Q: Which surface of the target does the binder cover? The target is the DUF4440 domain-containing protein from Trichinella, possibly one domain of it, and the binder is a 65-residue minibinder.
Target sequence: MAVNDAEINEGWKLNFQAQPKLFPLEFSGLINKELREKLEKRIEDYSKQLISANWNSLDGFFYPTNAKVIFPDGKTVNSKEEIVNRLKKESEEKKHQVSYRVEEVVGCDDWAFTRGTFKIQLDKQELDHGKYIIVWRKYKDEYMIYNFIFNSSKSEAK
Starting binder sequence: QEEEEEENEQMLRYAEEMRESILEAFEEEAEEDEDGSEEARERRQRRKERPLSLFQMILERLLQQ

The two are predicted to dock like this:
Amino acid sequence: MAVNDAEINEGWKLNFQAQPKLFPLEFSGLINKELREKLEKRIEDYSKQLISANWNSLDGFFYPTNAKVIFPDGKTVNSKEEIVNRLKKESEEKKHQVSYRVEEVVGCDDWAFTRGTFKIQLDKQELDHGKYIIVWRKYKDEYMIYNFIFNSSKSEAK
Amino acid sequence: QEEEEEENEQMLRYAEEMRESILEAFEEEAEEDEDGSEEARERRQRRKERPLSLFQMILERLLQQ
């Protein structure tokens, strides 16, 4: 089937011609330098807390309810406490440095996402790299991680 | 080739889990203003219309991963 079923079934809003201002150019291109810089800083701060083992500070990056992380092994963790505990356990087993590169940022009111790549190193030796998406949701005027999925490119290679 | 197809299937599973989570959050926001003021009702309406478009973009990115 050449036609995207999800686009047809859910895309009726894109064909909703009575309200063209519901999809203004700034919505699709609402990403501006300010939002991108803000979220790049947020991700950088997140990685610094992870590397520095500042678990109380790291906890504050996740949306307080229903935050979800989908790890490369396919397991989904659905509570902020368990997310932090798993990150802590993995960080203590691997004294590694994580870096993120932001390739795309899109925002809409209380929601945004960032898409990009990550790299994990130990003593400057690359251990892993891959792709990620973070869905951000505002809580008290601060973007918090609501969904975080990342997939290792090395763990998929044989 | 075959390894890329396995990665795509895994990403589709991840996308479905994120899709359900995001849709649930949108419905939660829509329901919390049931007895709200007129101002709160207007905010809910604006949020409903915008998040759906953002969700569509996120889903497309997930499916391209």
């Amino acid at each position: 089937m050449a036609v995207n079923d999800a686009e047809i079934n859910e895309g009726w809003k894109l064909n909703f011609q009575a309200q063209p201002k519901l999809f203004p150019l700034e919505f699709s291109g609402l990403i501006n330098k300010e939002l991108r810089e803000k979220l790049e800083k947020r991700i950088e701060d997140y990685s610094k807390q992870l590397i520095s083992a500042n678990w109380n500070s790291l906890d504050g990056f996740f949306y307080p309810t229903n935050a979800k992380v989908i790890f490369p092994d396919g397991k989904t963790v659905n509570s902020k406490e368990e997310i932090v505990n798993r990150l802590k356990k993995e960080s203590e087993e691997k004294k590694h440095q994580v870096s993120y590169r932001v390739e795309e940022v899109v925002g809409c009111d209380d929601w945004a996402f960032t898409r990009g790549t990550f790299k994990i190193q130990l003593d400057k030796q690359e251990l892993d790299h891959g792709k990620y998406i973070i869905v951000w949701r505002k809580y008290k005027d601060e973007y918090m991680i609501y969904n975080f999925i990342f997939n290792s490119s090395k763990s998929e290679a044989k | 080739q075959e390894e890329e197809e396995e990665e795509n299937e895994q990403m589709l599973r991840y996308a479905e889990e994120m899709r359900e989570s995001i849709l649930e959050a949108f419905e939660e926001e829509a329901e919390e203003d049931e007895d709200g003021s007129e101002e709160a009702r207007e905010r809910r309406q604006r949020r409903k219309e915008r998040p759906l478009s953002l969700f569509q973009m996120i889903l497309e990115r997930l499916l391209q991963q």

A: Mostly the face of a β-sheet, with helix residues Phe16 and Phe27 and loop residue Phe23 at its edge. The sheet offers greasy and aromatic side chains (Ile70, Phe71, Trp111, Phe113, Ile133, Val135, Ile149), polar ones (Thr76, Asn147, Asn151) and charged ones (Lys68, Glu103, Glu104, Arg115, Lys131, Arg137). The binder brings two helices. Every structure here, and every gain, loss or tie, is a computed estimate, not a measurement. For the starting binder, the model finds no dependable placement on the target.

Q: What does Glu3→Lys do to the binder's affinity for the target?

A: Nothing meaningful; predicted affinity holds steady. Residue 3 sits near the start of helix 1, and the swap turns a negative side chain positive. Neither version has a placement that can be trusted, so no contact explains the tie. The starting binder remains the current lead.

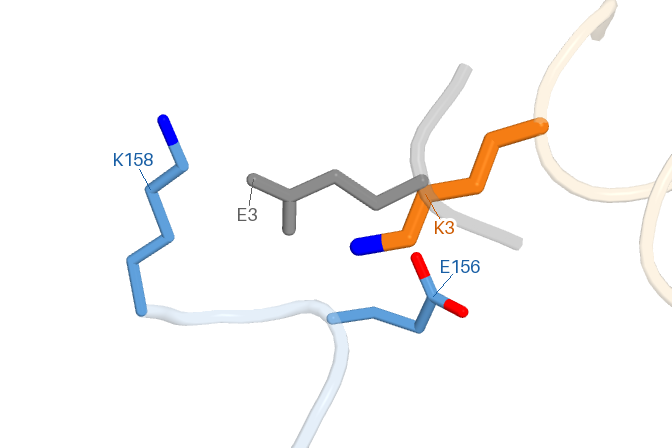
Close-up of Glu3→Lys on the binder, with the old side chain gray, the new one orange, and target residues Glu156 and Lys158 blue. Each close-up shows one of several predicted models, with close polar atoms joined by dashes; the text goes by what most predictions agree on, which may be fewer bonds.

Q: What happens to binding of the target when the binder carries Tyr14→Leu?

A: Binding probably stays level. This helix 1 swap trades an aromatic ring with a hydroxyl for a smaller, purely greasy side chain. The placement is still unreliable, so the result says little about what position 14 needs. The lead is unchanged.

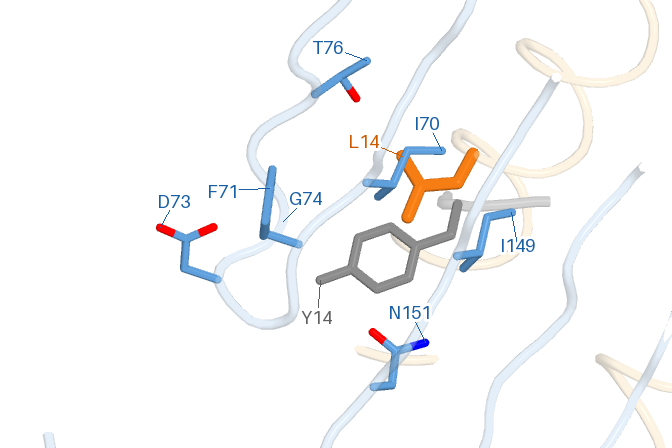
Close-up of Tyr14→Leu on the binder, with target residues including Ile70, Phe71, Ile149 and Asn151.

Q: Predict the direction in which Glu29→Trp together with Arg61→Tyr shifts affinity for the target.

A: Downward; affinity likely drops. The pair replaces a negative residue in helix 1 and a positive one in helix 2 with aromatics. There is still no dependable placement, so the contacts can't explain the drop, and nothing separates one swap's effect from the other's. Both are dropped.

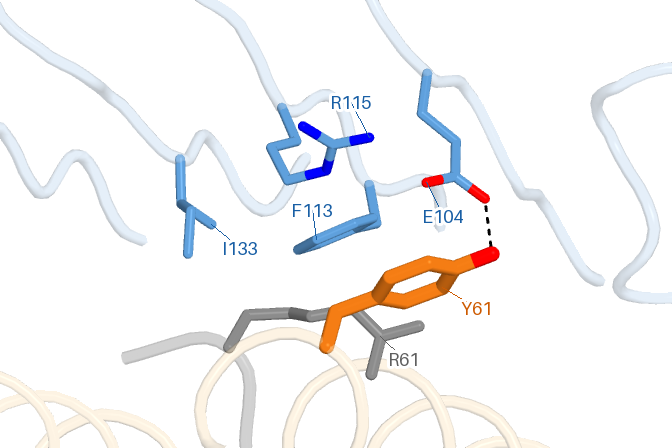
Close-up of Arg61→Tyr on the binder, with target residues Glu104, Phe113, Arg115 and Ile133.

Q: Tag the Ser53→Ala variant with one of: better, worse, tie.

A: Better, by a large predicted margin. Position 53 is in helix 2. With Ser there, the model has no reliable placement; with Ala, it has one, and Ala53 lies against the target's Phe16. A likely reason is that a small nonpolar side chain suits an aromatic neighbor better than a hydroxyl does. This variant becomes the current lead.

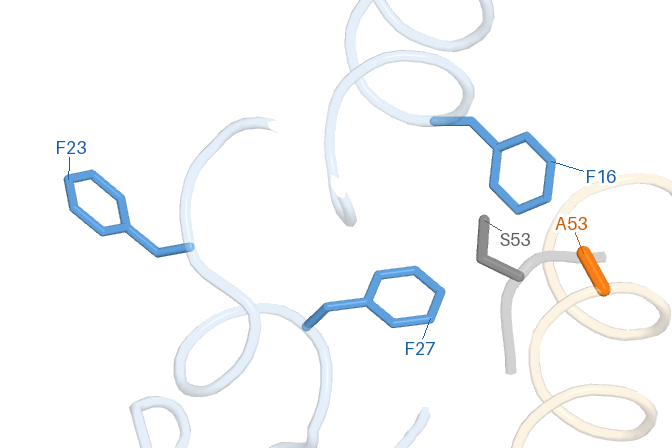
Close-up of Ser53→Ala on the binder, with target residues Phe16, Phe23 and Phe27.

Q: What does the pair Arg50→Leu and Leu62→Val do to the binder's affinity for the target?

A: Lowers it, by a large predicted margin. Both positions are in helix 2. In the lead, Arg50 rests against the target's Trp12, Phe16 and Cys108; Leu50 touches Cys108 and Trp111 instead. Leu62 covers Arg115, Lys131 and Ile133, and its backbone hydrogen-bonds to Lys131; Val62 keeps only a marginal contact with Ile133. The whole binder also moves, and Met11 loses Asn151. The shorter Val may simply reach less of the target, but the two swaps can't be told apart. The lead stays.

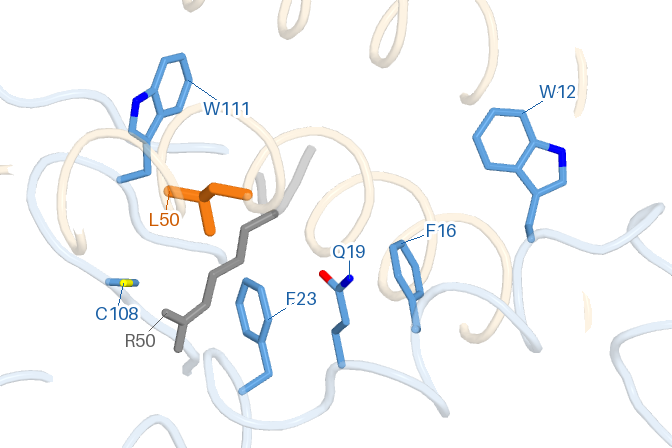
Close-up of Arg50→Leu on the binder, with target residues including Trp12, Phe16, Cys108 and Trp111.

Q: What happens to binding of the target when the binder carries Ile22→Tyr?

A: Binding probably deteriorates, and badly. In helix 1, Ile22 nestles among the target's Trp111, Phe113 and Val135. Tyr22 keeps only Trp111. The binder shifts, Met11 loses Ile149 and Asn151, Met18 loses Ile133, and Glu7 ends up near the target's Glu156, a like charge. Arg50 does gain a salt bridge with the target's Glu26, without rescuing the prediction. The bulkier, more polar ring probably fits this greasy site poorly. The swap is not kept.

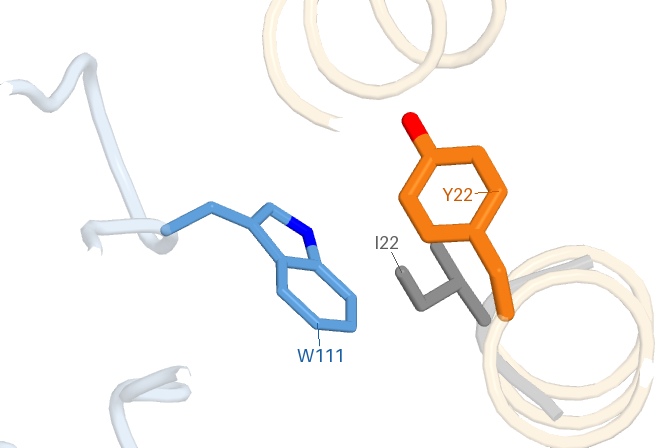
Close-up of Ile22→Tyr, with the old binder laid onto the new pose and target residue Trp111 drawn.

Q: Predict the direction in which Ile22→Met shifts affinity for the target.

A: Neither direction; affinity likely unchanged. Met22 touches the same three target residues as Ile22: Trp111, Phe113 and Val135. The neighboring Ser21 loses a backbone hydrogen bond to Tyr146, with no clear predicted cost. Met is flexible and nonpolar, which probably lets it stand in for Ile. The lead keeps Ile22.

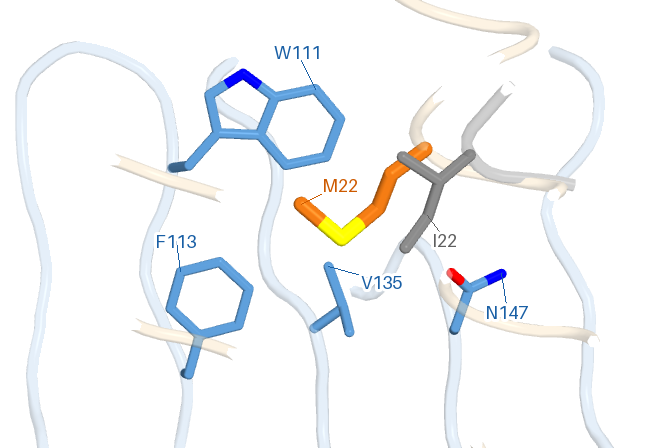
Close-up of Ile22→Met on the binder, with target residues Trp111, Phe113, Val135 and Asn147.

Q: Tag the Glu49→Leu variant with one of: better, worse, tie.

A: Worse, by a large predicted margin. Glu49, in helix 2, makes only a slight contact with the target's Trp12. Leu49 gains Phe16 and Leu22, yet the binder moves and established contacts go: Pro51 with Cys108, Phe55 with Val135, Ile58 with Thr114. The new greasy contacts may favor a placement that costs more than they return. Glu49 stays in the lead.

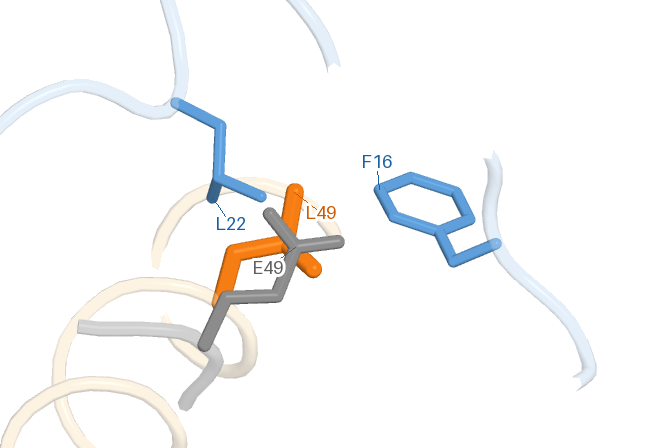
Close-up of Glu49→Leu, with the old binder laid onto the new pose and target residues Phe16 and Leu22 drawn.

Q: What does the pair Tyr14→Lys and Met18→Thr do to the binder's affinity for the target?

A: Raises it, by a large predicted margin. Both sit in helix 1. Tyr14 rests on the target's Ile70, Gly74 and Ile149. Lys14 keeps the two isoleucines and adds side-chain hydrogen bonds to Asn151 and to the backbone of Phe71 and Phe150. Met18 lies against Ile133, Val135, Asn147 and Ile149; Thr18 keeps only Asn147, but hydrogen-bonds to it. Elsewhere, Glu7 gains a hydrogen bond to Ser153, while Leu62 loses its backbone bond to Lys131. Polar side chains probably suit the exposed backbone and asparagines here, though the credit can't be divided between the swaps. Both join Ala53 in the new lead.

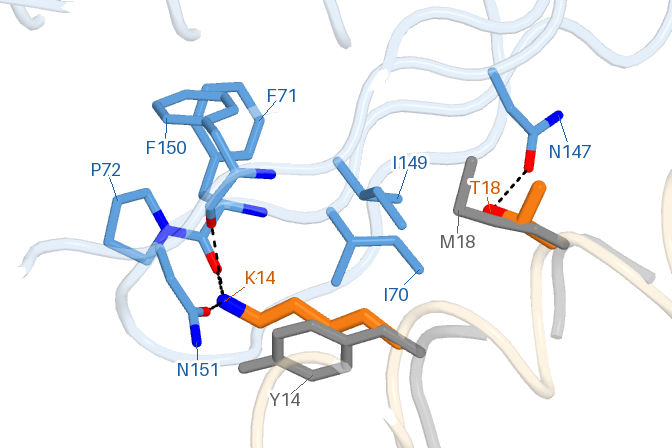
Close-up of Tyr14→Lys and Met18→Thr on the binder, with target residues including Ile70, Phe71, Asn147, Phe150 and Asn151.

Q: What happens to binding of the target when the binder carries Met57→Arg?

A: Binding probably stays level. Neither Met57 nor Arg57, in helix 2, holds a steady contact with the target, which probably explains why so large a change in charge matters little. Nearby Ile58 picks up the target's Glu104, with no visible benefit. The lead is unchanged.

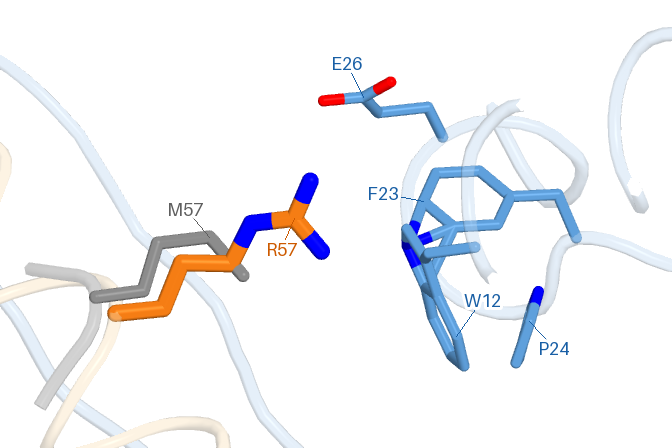
Close-up of Met57→Arg on the binder, with target residues Trp12, Phe23, Pro24 and Glu26.

Q: Predict the direction in which Ile58→Tyr shifts affinity for the target.

A: Downward; affinity likely drops a long way. Ile58, in helix 2, sits against the target's Phe113, Thr114 and Arg115. Tyr58 keeps all three, adds Glu104, Val105 and Val106, and hydrogen-bonds to the backbone of those last three. On paper that is a richer set of contacts, and the only listed loss is Leu59 from Ile133. The contacts therefore don't account for the size of the drop; the larger ring may be awkward to fit. Ile58 stays.

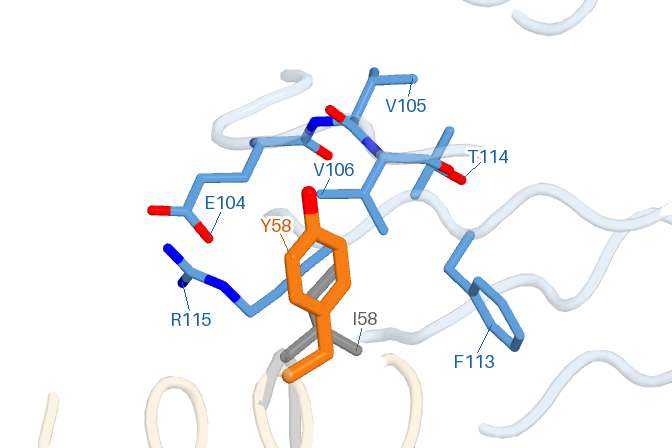
Close-up of Ile58→Tyr, with the old binder laid onto the new pose and target residues Glu104 to Val106 and Phe113 to Arg115 drawn.

Q: Tag the Glu4→Gln variant with one of: better, worse, tie.

A: Tie, by prediction. Glu4, near the start of helix 1, has no lasting contact with the target, and Gln4 manages only a glancing one with Lys131. Removing a negative charge probably matters little where the side chain does so little. The lead keeps Glu4.

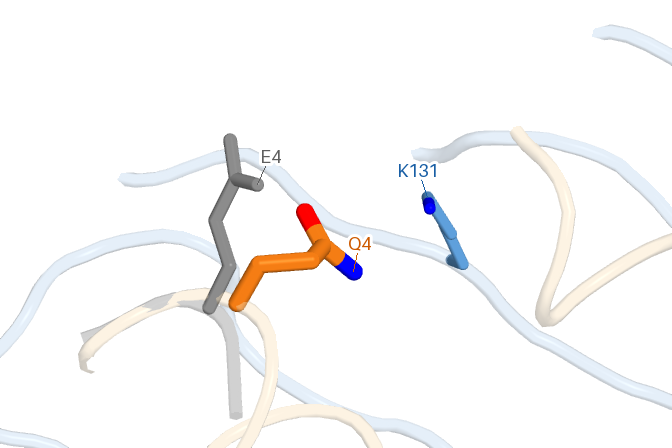
Close-up of Glu4→Gln on the binder, with target residue Lys131.

Q: What does Leu62→Met do to the binder's affinity for the target?

A: Nothing meaningful; predicted affinity holds steady. Leu62 touches the target's Arg115, Lys131, Tyr132 and Ile133. Met62 keeps Lys131 and Ile133 and loses the other two, while Ile58 gains Glu104. Both side chains are greasy and similar in size, which probably makes them interchangeable. Leu62 stays in the lead.

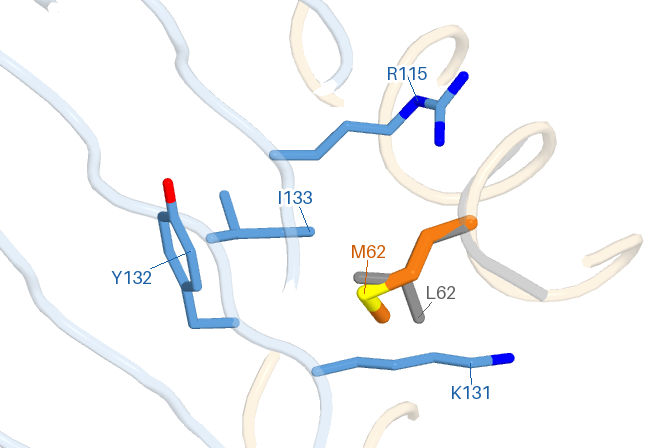
Close-up of Leu62→Met on the binder, with target residues Arg115, Lys131, Tyr132 and Ile133.

Q: What happens to binding of the target when the binder carries Glu28→Met?

A: Binding probably stays level. Glu28, in helix 1, hydrogen-bonds to the target's Asn66; Met28 can't replace that bond and only grazes the same residue. The tie suggests this hydrogen bond contributes little. The lead keeps Glu28.

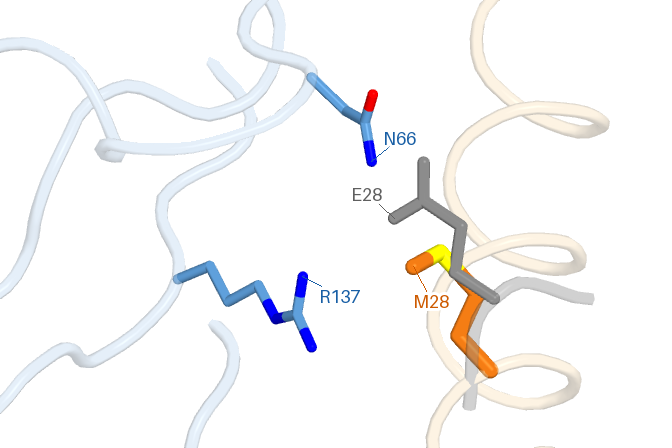
Close-up of Glu28→Met on the binder, with target residues Asn66 and Arg137.

Q: Predict the direction in which Gln65→Met shifts affinity for the target.

A: Downward; affinity likely drops sharply. Gln65, the binder's last residue, hydrogen-bonds to the target's Glu103. Met65 instead reaches Lys131, Tyr132, Ile133, Phe150 and Asn151. The binder moves to allow this, and Glu7 loses its contacts with Asn151 and Ser153, hydrogen bonds included. A greasy chain end probably favors a different, poorer placement. Gln65 stays.

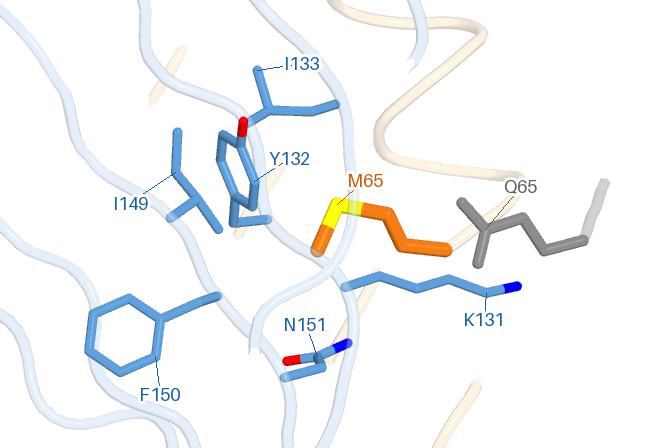
Close-up of Gln65→Met, with the old binder laid onto the new pose and target residues including Lys131, Ile133, Phe150 and Asn151 drawn.

Q: Tag the Ile22→Trp variant with one of: better, worse, tie.

A: Worse, by a large predicted margin. Ile22 now touches the target's Trp111 and Val135; Trp22 keeps both and adds Phe113. Yet three hydrogen bonds around it vanish: Thr18 to Asn147, the Ser21 backbone to Tyr146, and Glu28 to Asn66. The ring is probably too bulky for the space, as with Tyr22. The lead is unchanged.

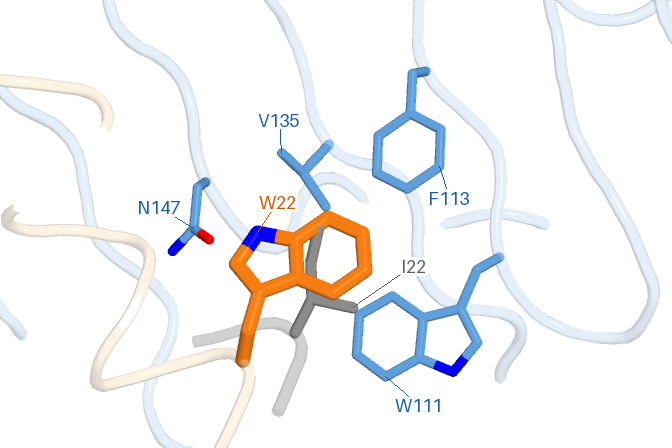
Close-up of Ile22→Trp, with the old binder laid onto the new pose and target residues Trp111, Phe113, Val135 and Asn147 drawn.

Q: What does Pro51→Ala do to the binder's affinity for the target?

A: Raises it, by a plain predicted margin. Pro51, in helix 2, rests on the target's Cys108 and Trp111; Ala51 keeps only Trp111. Around it, Arg47 gains Asp109, Leu54 gains Phe27 and Ile58 gains Ile133, while Glu29 loses a salt bridge with Arg137. The smaller side chain may let its neighbors sit closer. Ala51 joins the lead.

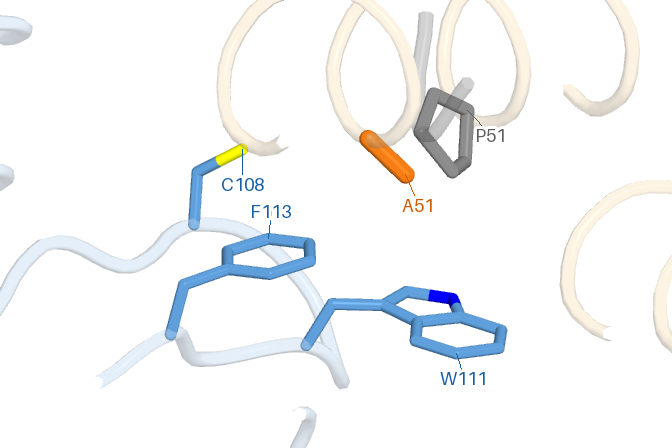
Close-up of Pro51→Ala on the binder, with target residues Cys108, Trp111 and Phe113.

Q: Which design is the overall best, and what does it carry?

A: This last variant, predicted to bind far better than the start. It carries four swaps: Tyr14→Lys, Met18→Thr, Pro51→Ala and Ser53→Ala.
Final binder sequence: QEEEEEENEQMLRKAEETRESILEAFEEEAEEDEDGSEEARERRQRRKERALALFQMILERLLQQ

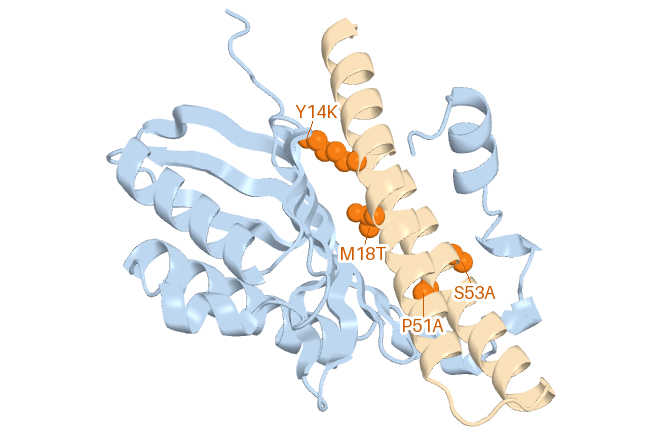
The whole final complex, with the target pale blue, the binder pale orange, and the side chains that differ from the start shown as orange spheres.

Q: What does this target want from a binder?

A: The predictions favor a greasy core with polar contacts around it. At position 22, facing the target's Trp111 and Val135, they favor a slim, flexible or branched nonpolar side chain: Ile and Met are level, while Tyr and Trp fall far behind. Position 58, against Phe113 to Arg115 and Ile133, favors Ile over Tyr. Position 62 accepts Leu or Met over Lys131 and Ile133; Val looks doubtful, but was tried only alongside the loss of Arg50. Leu54 and Phe55 fill out the core against Phe113 and its neighbors, though neither was varied.

Where helix 2 passes the target's aromatics, small is favored: Ala at 51 by Trp111, and Ala at 53 by Phe16 or Phe23. Along helix 1, Lys14 and Thr18 are favored as a pair, meeting Asn151, Asn147 and exposed backbone, with their separate shares unknown. Arg50 and Arg61 form salt bridges with Asp109 and Glu104 in the final model, so keeping them seems sensible, though neither was tested alone.

What to avoid is extra grease at the margins: Leu at 49 and Met at 65 both gain contacts but shift the binder and are predicted to bind much worse. Positions 4, 28 and 57 tolerate the single changes tried, so they offer little leverage. The broader lesson is that more contacts don't guarantee a better prediction; the placement of the whole binder matters too.